# A nanobody against a helical DUF4168 protein

A helical surface rich in methionine, leucine and alanine offers few side chains for hydrogen bonding. A binder must fit its nonpolar contours while accommodating the polar groups around them. Such was the problem posed to a 119-residue nanobody by a DUF4168 domain-containing protein from Ignavibacteriota.

Target sequence, possibly a single domain: MKIRTVAMLLSISMFAAAFTVTGYGSSADDAMAVMKEYVETLESIKTVDDANAMKGKLQELGKKLSEMNGTEAEAQKLAEDPEFSELTQKMMNEVGRLMKDSEIGPIVTEAMQSISN

Starting nanobody: QVQLVESGGGLVQAGGSLRLSCAASGYTFIIIFMGWYRQAPGKERELVAGINLLIGTTYYADSVKGRFTISRDNAKNTVYLQMNSLKPEDTAVYYCAARLFYAPKYRYWGQGTQVTVSS

Structure prediction before any mutation:
């Protein structure tokens, strides 16, 4: 399927600076990319309106993370990457900020349930 | 490498209590969920309680709600299962499990700890 193969390569090329060897959606590099977008989405939330607007996106990204199925070696590569450690810390910081808000916190908590399952 | 070590099982009278512990070591910052499963002889392993380590929310099987409490100590990379009002039907091997950010669901398992509740 020539068109499908080209489309997949074009999708990867839009991400090329971060993923020089990625071919498919379960690599450690692909998981890093989804994690980056997850954190950026949390960072974008400043108001209740932002939280409501981003809820669907957080749910979609959490589902992607929960469905990824990497190898032990790929999981170890991710664990050893200092960029992933930094993203985890940013995620924890943003969750802390958002949970302090009595209106935003419940919305974000509901949205983040998708990552657990 | 993530390793899980369970402790706290034993023999207890019905109505009694036990506290299980699961200590995680290795690349623990990639763990996003930890839970307790149990398996009685001749039965399938079932999820009993779990905790999302990112947002702190908890899950309980209906059969244990109100009796069991999962909690965590992030400084020790340890989760606990406080089991109160134990019944003979709670008799099982209890397994700690961890789900990583990226790897297959419940990729890492503890060795299991026996809980026996006598009537």
């Amino acid at each position: 399927m020539k068109i499908r193969t080209v489309a997949m390569l074009l999708s990867i090329s839009m991400f090329a600076a971060a993923f020089t060897v990625t071919g498919y959606g379960s690599s450690a590099d692909d998981a890093m990319a989804v994690m980056k977008e997850y954190v950026e989405t949390l960072e974008s939330i400043k108001t209740v309106d932002d939280a409501n607007a981003m809820k669907g996106k957080l749910q979609e990204l959490g589902k992607k993370l929960s469905e990824m199925n990497g190898t032990e070696a790929e999981a170890q590569k991710l664990a050893e990457d200092p960029e992933f450690s930094e993203l985890t810390q940013k995620m924890m910081n943003e969750v802390g900020r958002l949970m302090k808000d009595s209106e935003i916190g419940p919305i974000v908590t509901e949205a983040m349930q998708s990552i657990s399952n | 490498q993530v390793q899980l070590v369970e402790s706290g099982g034993g023999l207890v009278q019905a109505g009694g209590s036990l506290r299980l512990s699961c200590a995680a070591s290795g690349y623990t910052f990639i763990i996003i969920f930890m839970g307790w499963y149990r398996q009685a002889p001749g039965k399938e392993r079932e999820l009993v309680a779990g905790i999302n380590l990112l947002i702190g929310t908890t899950y309980y099987a209906d059969s244990v709600k109100g009796r069991f409490t999962i909690s965590r100590d992030n400084a020790k990379n340890t989760v606990y299962l406080q089991m109160n009002s134990l019944k003979p039907e709670d008799t099982a091997v209890y397994y700690c499990a961890a789900r990583l950010f990226y790897a297959p669901k419940y990729r890492y398992w503890g060795q299991g700890t026996q809980v026996t509740v006598s009537s």

All structures and outcomes here were computed, and none was measured in the laboratory. Residues are numbered sequentially along each chain, not by an antibody scheme. Every mutation was in the binder, and each variant was built on, and compared with, the best design so far.

## Contacts across the three binding loops

The first variant combined Ile30Tyr in CDR1 with Arg99Phe in CDR3. Ile30 had rested against target Ala79 and Phe84, while Arg99 hydrogen-bonded to the backbone of target Ser116. Predicted binding was greatly reduced, and no reliable pose emerged. Phenylalanine cannot supply that hydrogen bond and tyrosine may have crowded its site, but the effects could not be separated.

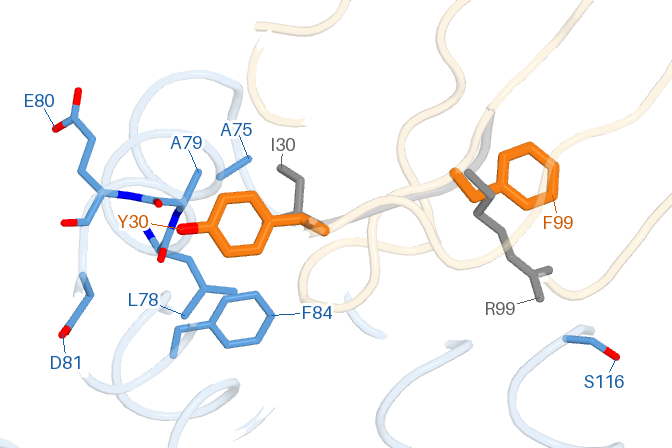
Ile30Tyr and Arg99Phe overlaid on the earlier pose near target Ala79, Phe84 and Ser116, with old side chains gray, new ones orange and target residues blue. The close-ups each come from a single predicted structure, whose polar contacts are dashed; the text counts only contacts that most of the models share.

Tyr102His and Pro104Tyr both altered CDR3. Tyr102 had hydrogen-bonded to the target backbone at Ser26, Ser27 and Ala28 and to Glu74, and lay against Ala31, Met68, Ala75 and Leu78; Pro104 touched target Asn69. The variant was inferior by the score, with uncertain placement. A shorter ring or the loss of proline's rigidity could have been responsible.

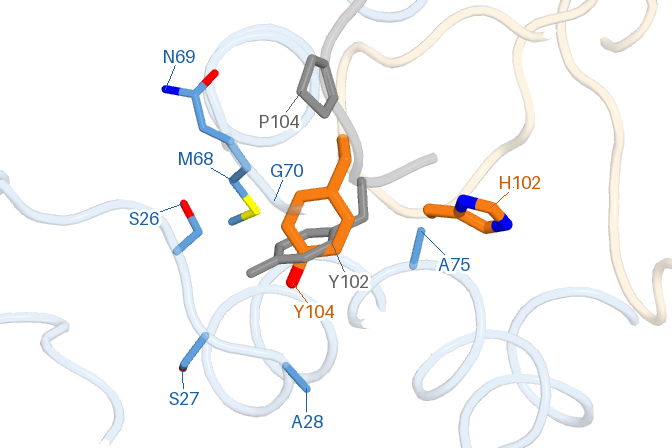
Tyr102His and Pro104Tyr near target Ser26, Ala28, Met68 and Asn69.

Ile55Val shortened a CDR2 side chain touching target Met112 and Gln113, while Phe101Trp enlarged a CDR3 ring among target Ala31, Met35, Leu65, Leu78 and Phe84. Predicted binding was essentially unchanged, so the starting design stayed. Valine retained only Met112; tryptophan kept the ring's partners and added a hydrogen bond to the Leu65 backbone. The site apparently had room for a larger aromatic.

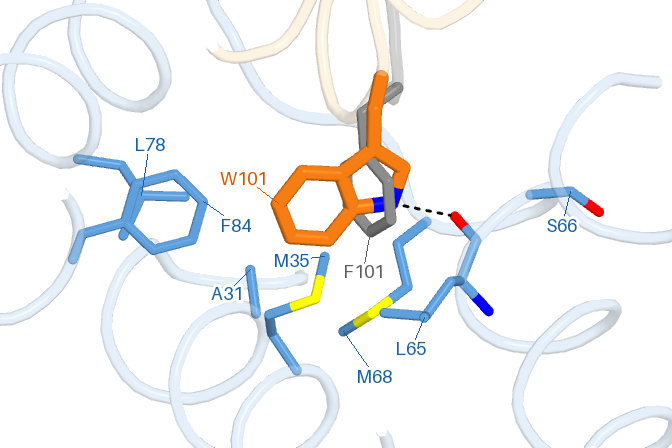
Phe101Trp among target Met35, Leu65 and Phe84, with the old binder overlaid on the new pose.

Phe29Val and Leu54Gly trimmed two hydrophobic residues, the first in contact with target Ala79 and Ser85, the second with target Met91 and Ile115. The pair was expected to hurt binding and yielded no dependable pose. Lost nonpolar surface at either position is a plausible cause.

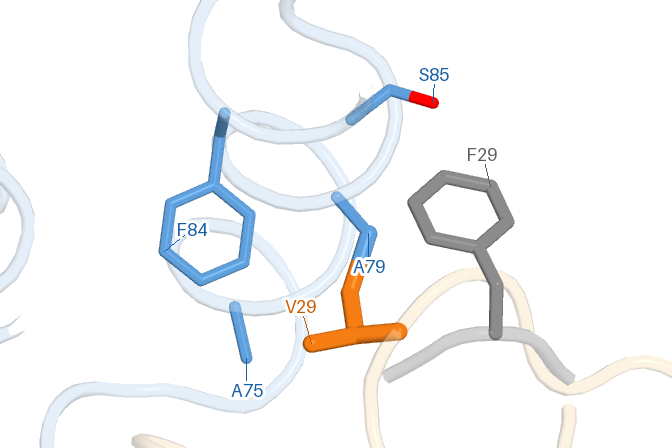
Phe29Val beside target Ala79, Phe84 and Ser85.

## CDR2 and the target's C-terminal end

Ile32Gly removed a side chain that grazed target Ile115, and Asn52Lys lengthened one lying against target Ser116. Predicted binding improved, and this variant became the best design so far. In a shifted pose, Lys52 hydrogen-bonded to target Gln113, including its backbone, and to Asn117. Binder Ile30 gained target Thr88 and Met92, and binder Ile31 gained target Met35. Lysine's reach probably suited this polar end, although Gly32, which only brushed Ser116, may have eased the shift.

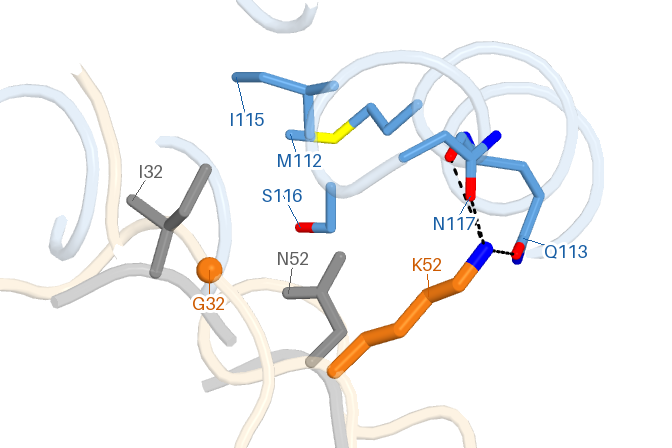
Asn52Lys and Ile32Gly near target Gln113, Ile115, Ser116 and Asn117.

Lys52Arg changed that new hydrogen-bond donor, and Tyr108Lys replaced a tyrosine bonded to target Glu72. By the score, the result was inferior. Arg52 kept a bond to Gln113 but lost those to its backbone and to Asn117, while Lys108 scarcely reached Glu72 despite its opposite charge. Geometry seemed to matter more than charge alone.

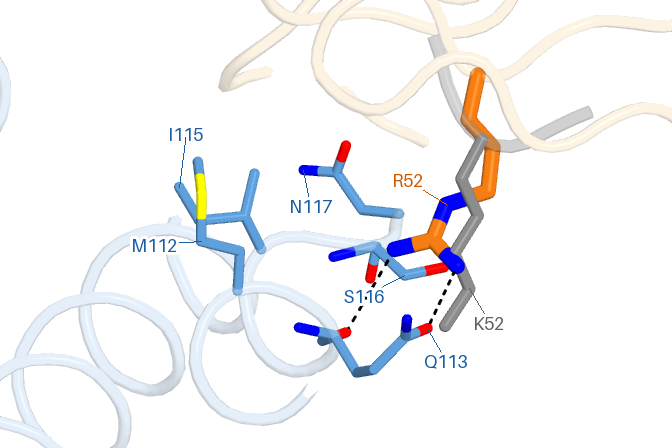
Lys52Arg beside target Gln113, Ser116 and Asn117.

Lys52Asn restored the original residue in place of the lysine bonded to target Gln113 and Asn117, and Lys105Ser shortened a side chain touching target Glu67 and Asn69. Predicted binding was reduced. The pose moved and neither replacement held a steady contact, suggesting that length mattered at one or both positions.

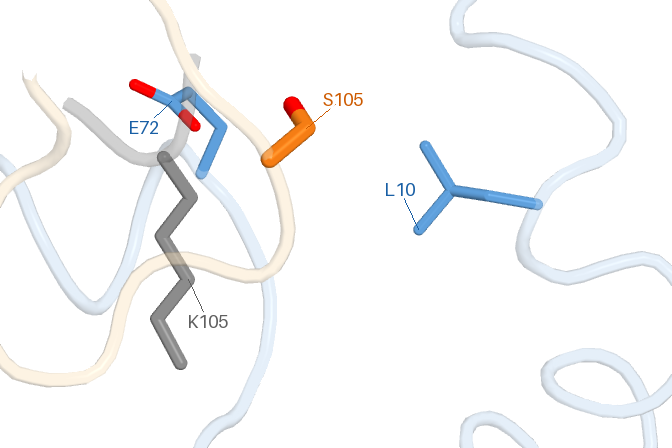
Lys105Ser with target Leu10 and Glu72, the old binder overlaid on the new pose.

## CDR1 along the helices

Tyr27Val was paired with Ile31Tyr. Tyr27 had lain along target Ala75, Gln76 and Ala79, bonding to the Gln76 backbone, and Ile31 touched target Met35, Met91 and Ile115. These mutations were expected to hurt. As the binder shifted, Val27 retained only Ala79 and Tyr31 found no stable partner. Valine was perhaps too short, or tyrosine too bulky.

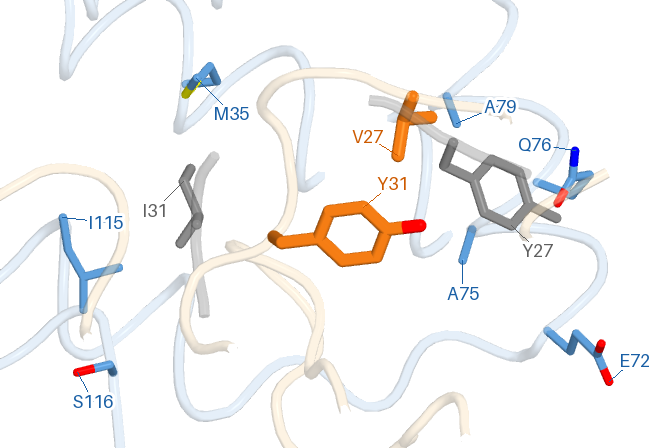
Tyr27Val and Ile31Tyr near target Met35, Gln76, Ala79 and Ile115.

## The tip of CDR3

Tyr102Arg and Ala103His changed adjacent residues. Tyr102 still stretched from target Ser26 to Leu78 and now also made a backbone hydrogen bond with Gly70; Ala103 only skimmed target Asn69, Gly70 and Ala75. The variant was far inferior by the score and had no trustworthy pose. Placing a charge in the ring's partly nonpolar site may have been costly, though histidine could have contributed.

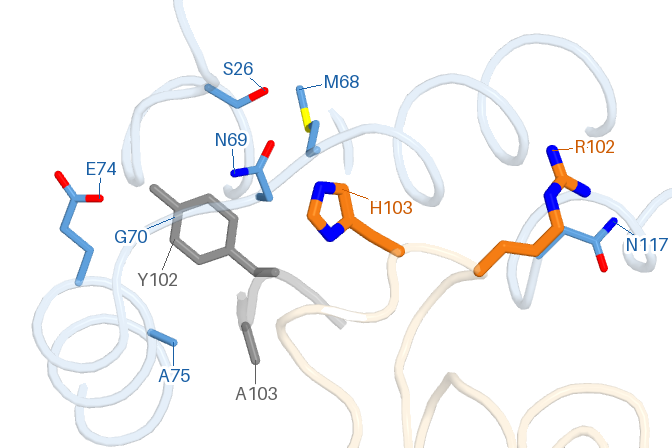
Tyr102Arg and Ala103His overlaid on the earlier pose near target Ser26, Met68, Gly70 and Glu74.

Ile31Val shortened the contact with target Met35, Met91 and Ile115, while Tyr102Ile put an aliphatic group in the same tyrosine site. Predicted binding fell sharply. The pose shifted and Val31 lost steady contact. Ile102 kept target Ala31, Met68, Ala75, Leu78 and the Gly70 bond, but not the bonds to Ser26, Ser27 and Ala28. Hydrophobicity alone apparently could not replace tyrosine, although Val31 may have shared the cost.

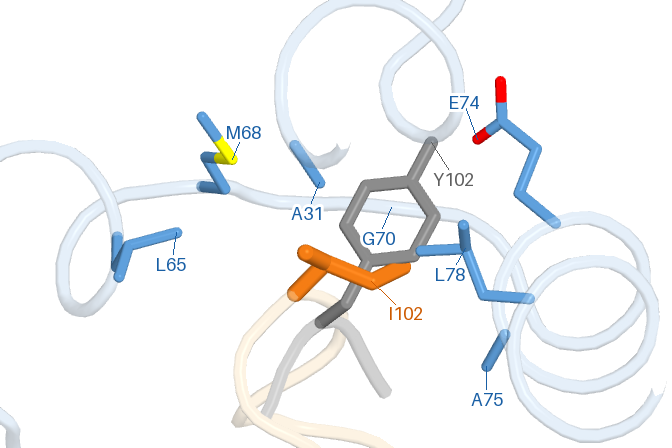
Tyr102Ile among target Ala31, Met68, Gly70 and Leu78.

Phe101His, made alone, changed the ring lying against target Met35, Leu65 and Phe84. It was expected to hurt greatly. In the altered pose, histidine touched just Leu65 and Ile115, and neighbouring Tyr102 lost its bond to target Gly70. A small, polar ring was probably a poor match for these nonpolar surroundings.

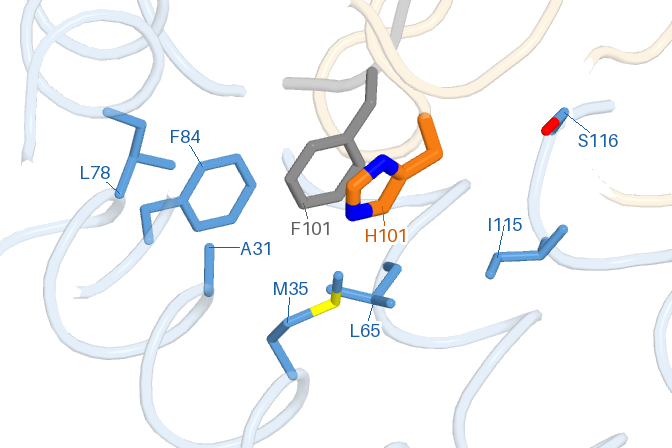
Phe101His near target Met35, Leu65, Phe84 and Ile115.

Tyr102Gly deleted the side chain that reached target Ser26, Ser27 and Ala28, and Tyr106His altered a residue at the fringe of target Glu72. Predicted binding was much reduced. His106 settled against Glu72, but Gly102 made only glancing contacts, and the repositioned binder lost Ile31's hold on target Met35 and Met91. The missing ring was the likelier cause.

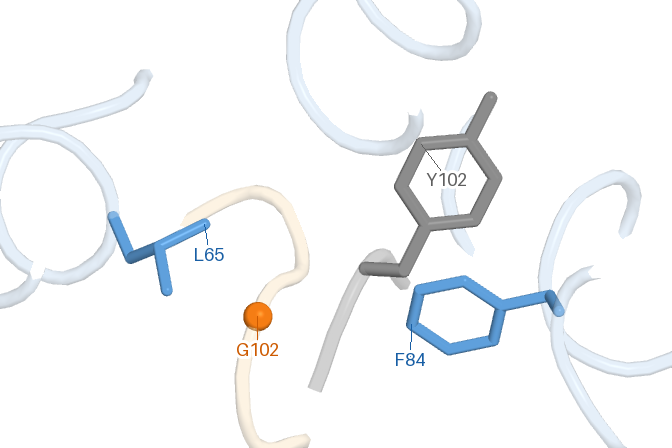
Tyr102Gly near target Leu65 and Phe84, with the old binder overlaid on the new pose.

Ala103Met and Tyr106Leu changed two loosely engaged residues, near target Gly70 and Ala75 and near target Glu72, respectively. The variant was superior by the score, and both mutations were carried forward. Met103 lay against Glu72 and Ala75, while Leu106 had no steady partner. Methionine plausibly filled space that alanine left empty, but its contribution was not isolated.

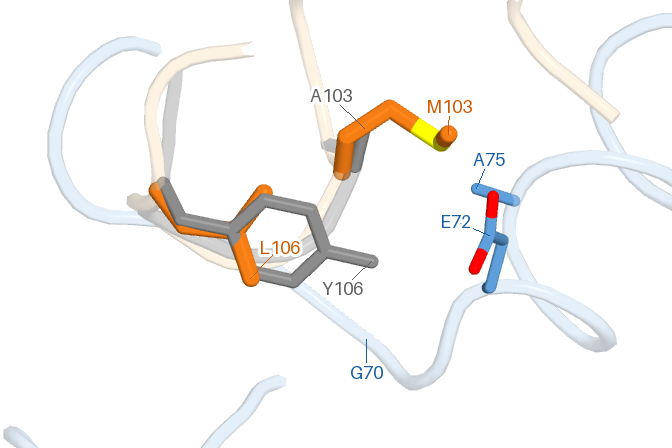
Ala103Met and Tyr106Leu beside target Gly70, Glu72 and Ala75.

## The methionine-rich face and its rim

Phe29Asp replaced a CDR1 ring that by now had no persistent target contact. It was expected to help, and was retained. Asp29 merely brushed target Met92, so direct contacts did not explain the gain. The pose shifted: binder Tyr27 bonded to target Glu72, and binder Phe33 and Lys52 met target Asn117, while Ile30 and Ile31 lost target Met92 and Met35, respectively. The benefit was probably indirect.

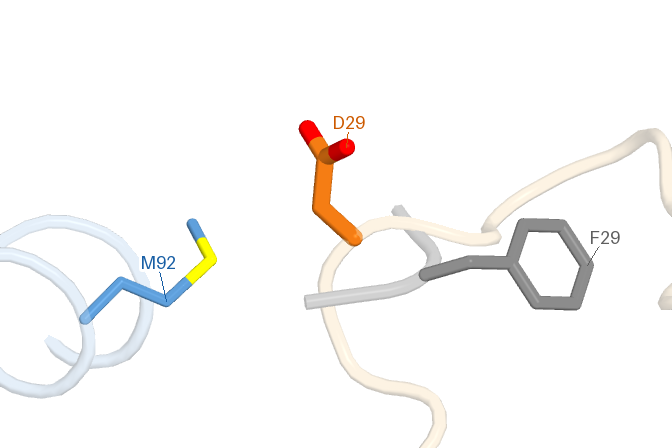
Phe29Asp near target Met92, with the old binder overlaid on the new pose.

Ile55Phe enlarged a side chain set among target Met99, Thr109, Met112 and Gln113. Predicted binding dropped steeply. The ring gained Val95 but lost Gln113, and the binder moved, giving up Tyr27's bond to target Glu72 and Ile30's contact with target Thr88. Given that valine had been tolerated earlier, the ring's bulk likely displaced the binder.

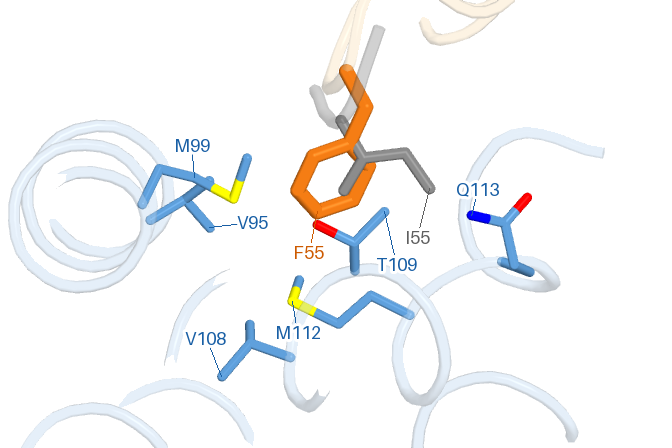
Ile55Phe among target Val95, Met99, Thr109, Met112 and Gln113.

Phe101Tyr added a hydroxyl to a ring now surrounded by target Met35, Tyr38, Leu65, Met91, Met112 and Ile115. By the score it was about equal, and phenylalanine stayed. Tyr101 touched Thr88, Met91 and Ile115. New hydrogen bonds from binder Lys52 to target Asn117 and from the binder's Leu100 backbone to target Ser116 may have offset the lost contacts.

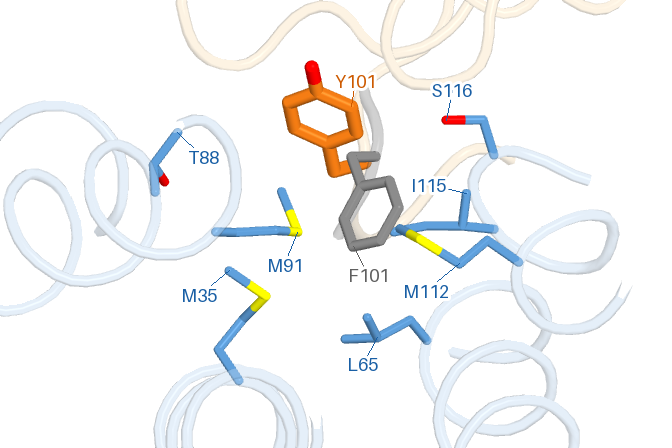
Phe101Tyr near target Met35, Thr88, Met91 and Ile115.

## What the target asks of a binder

The best design overall carried Phe29Asp, Ile32Gly, Asn52Lys, Ala103Met and Tyr106Leu. It was far superior to the start by the score, with a confidently predicted interface.

Final nanobody: QVQLVESGGGLVQAGGSLRLSCAASGYTDIIGFMGWYRQAPGKERELVAGIKLLIGTTYYADSVKGRFTISRDNAKNTVYLQMNSLKPEDTAVYYCAARLFYMPKLRYWGQGTQVTVSS

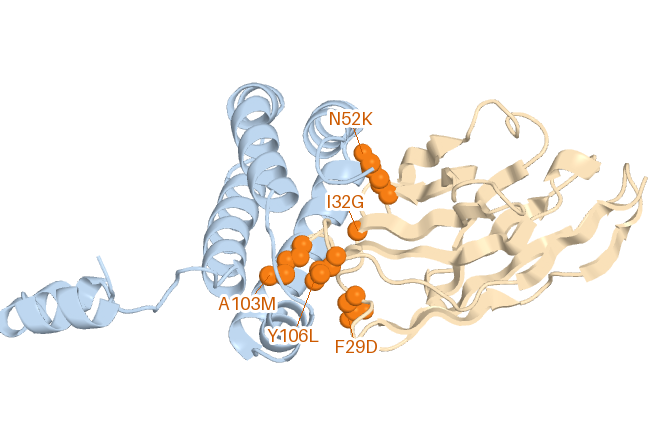
The final complex, with the target pale blue, the binder pale orange and side chains that differ from the start as orange spheres.

The predictions favored a large aromatic at binder position 101, facing target Met35, Leu65 and Met91: phenylalanine and tyrosine were comparable, as was tryptophan in a paired change. They also favored keeping Tyr102, which finally lay against target Met35, Ala75, Leu78 and Phe84. Every variant replacing it fared worse, though each carried a second mutation.

In CDR2, the models favored aliphatic side chains at 54 and 55 against target Met91, Met99 and Met112, with lysine at 52 reaching target Gln113 and Asn117. Around the edge, the preferred design had Tyr27 and Tyr108 bonded to target Glu72, methionine at 103 against target Ala75, and aspartate at the barely engaged position 29. The clearest changes to avoid, each predicted to be very costly alone, were histidine at 101 and phenylalanine at 55.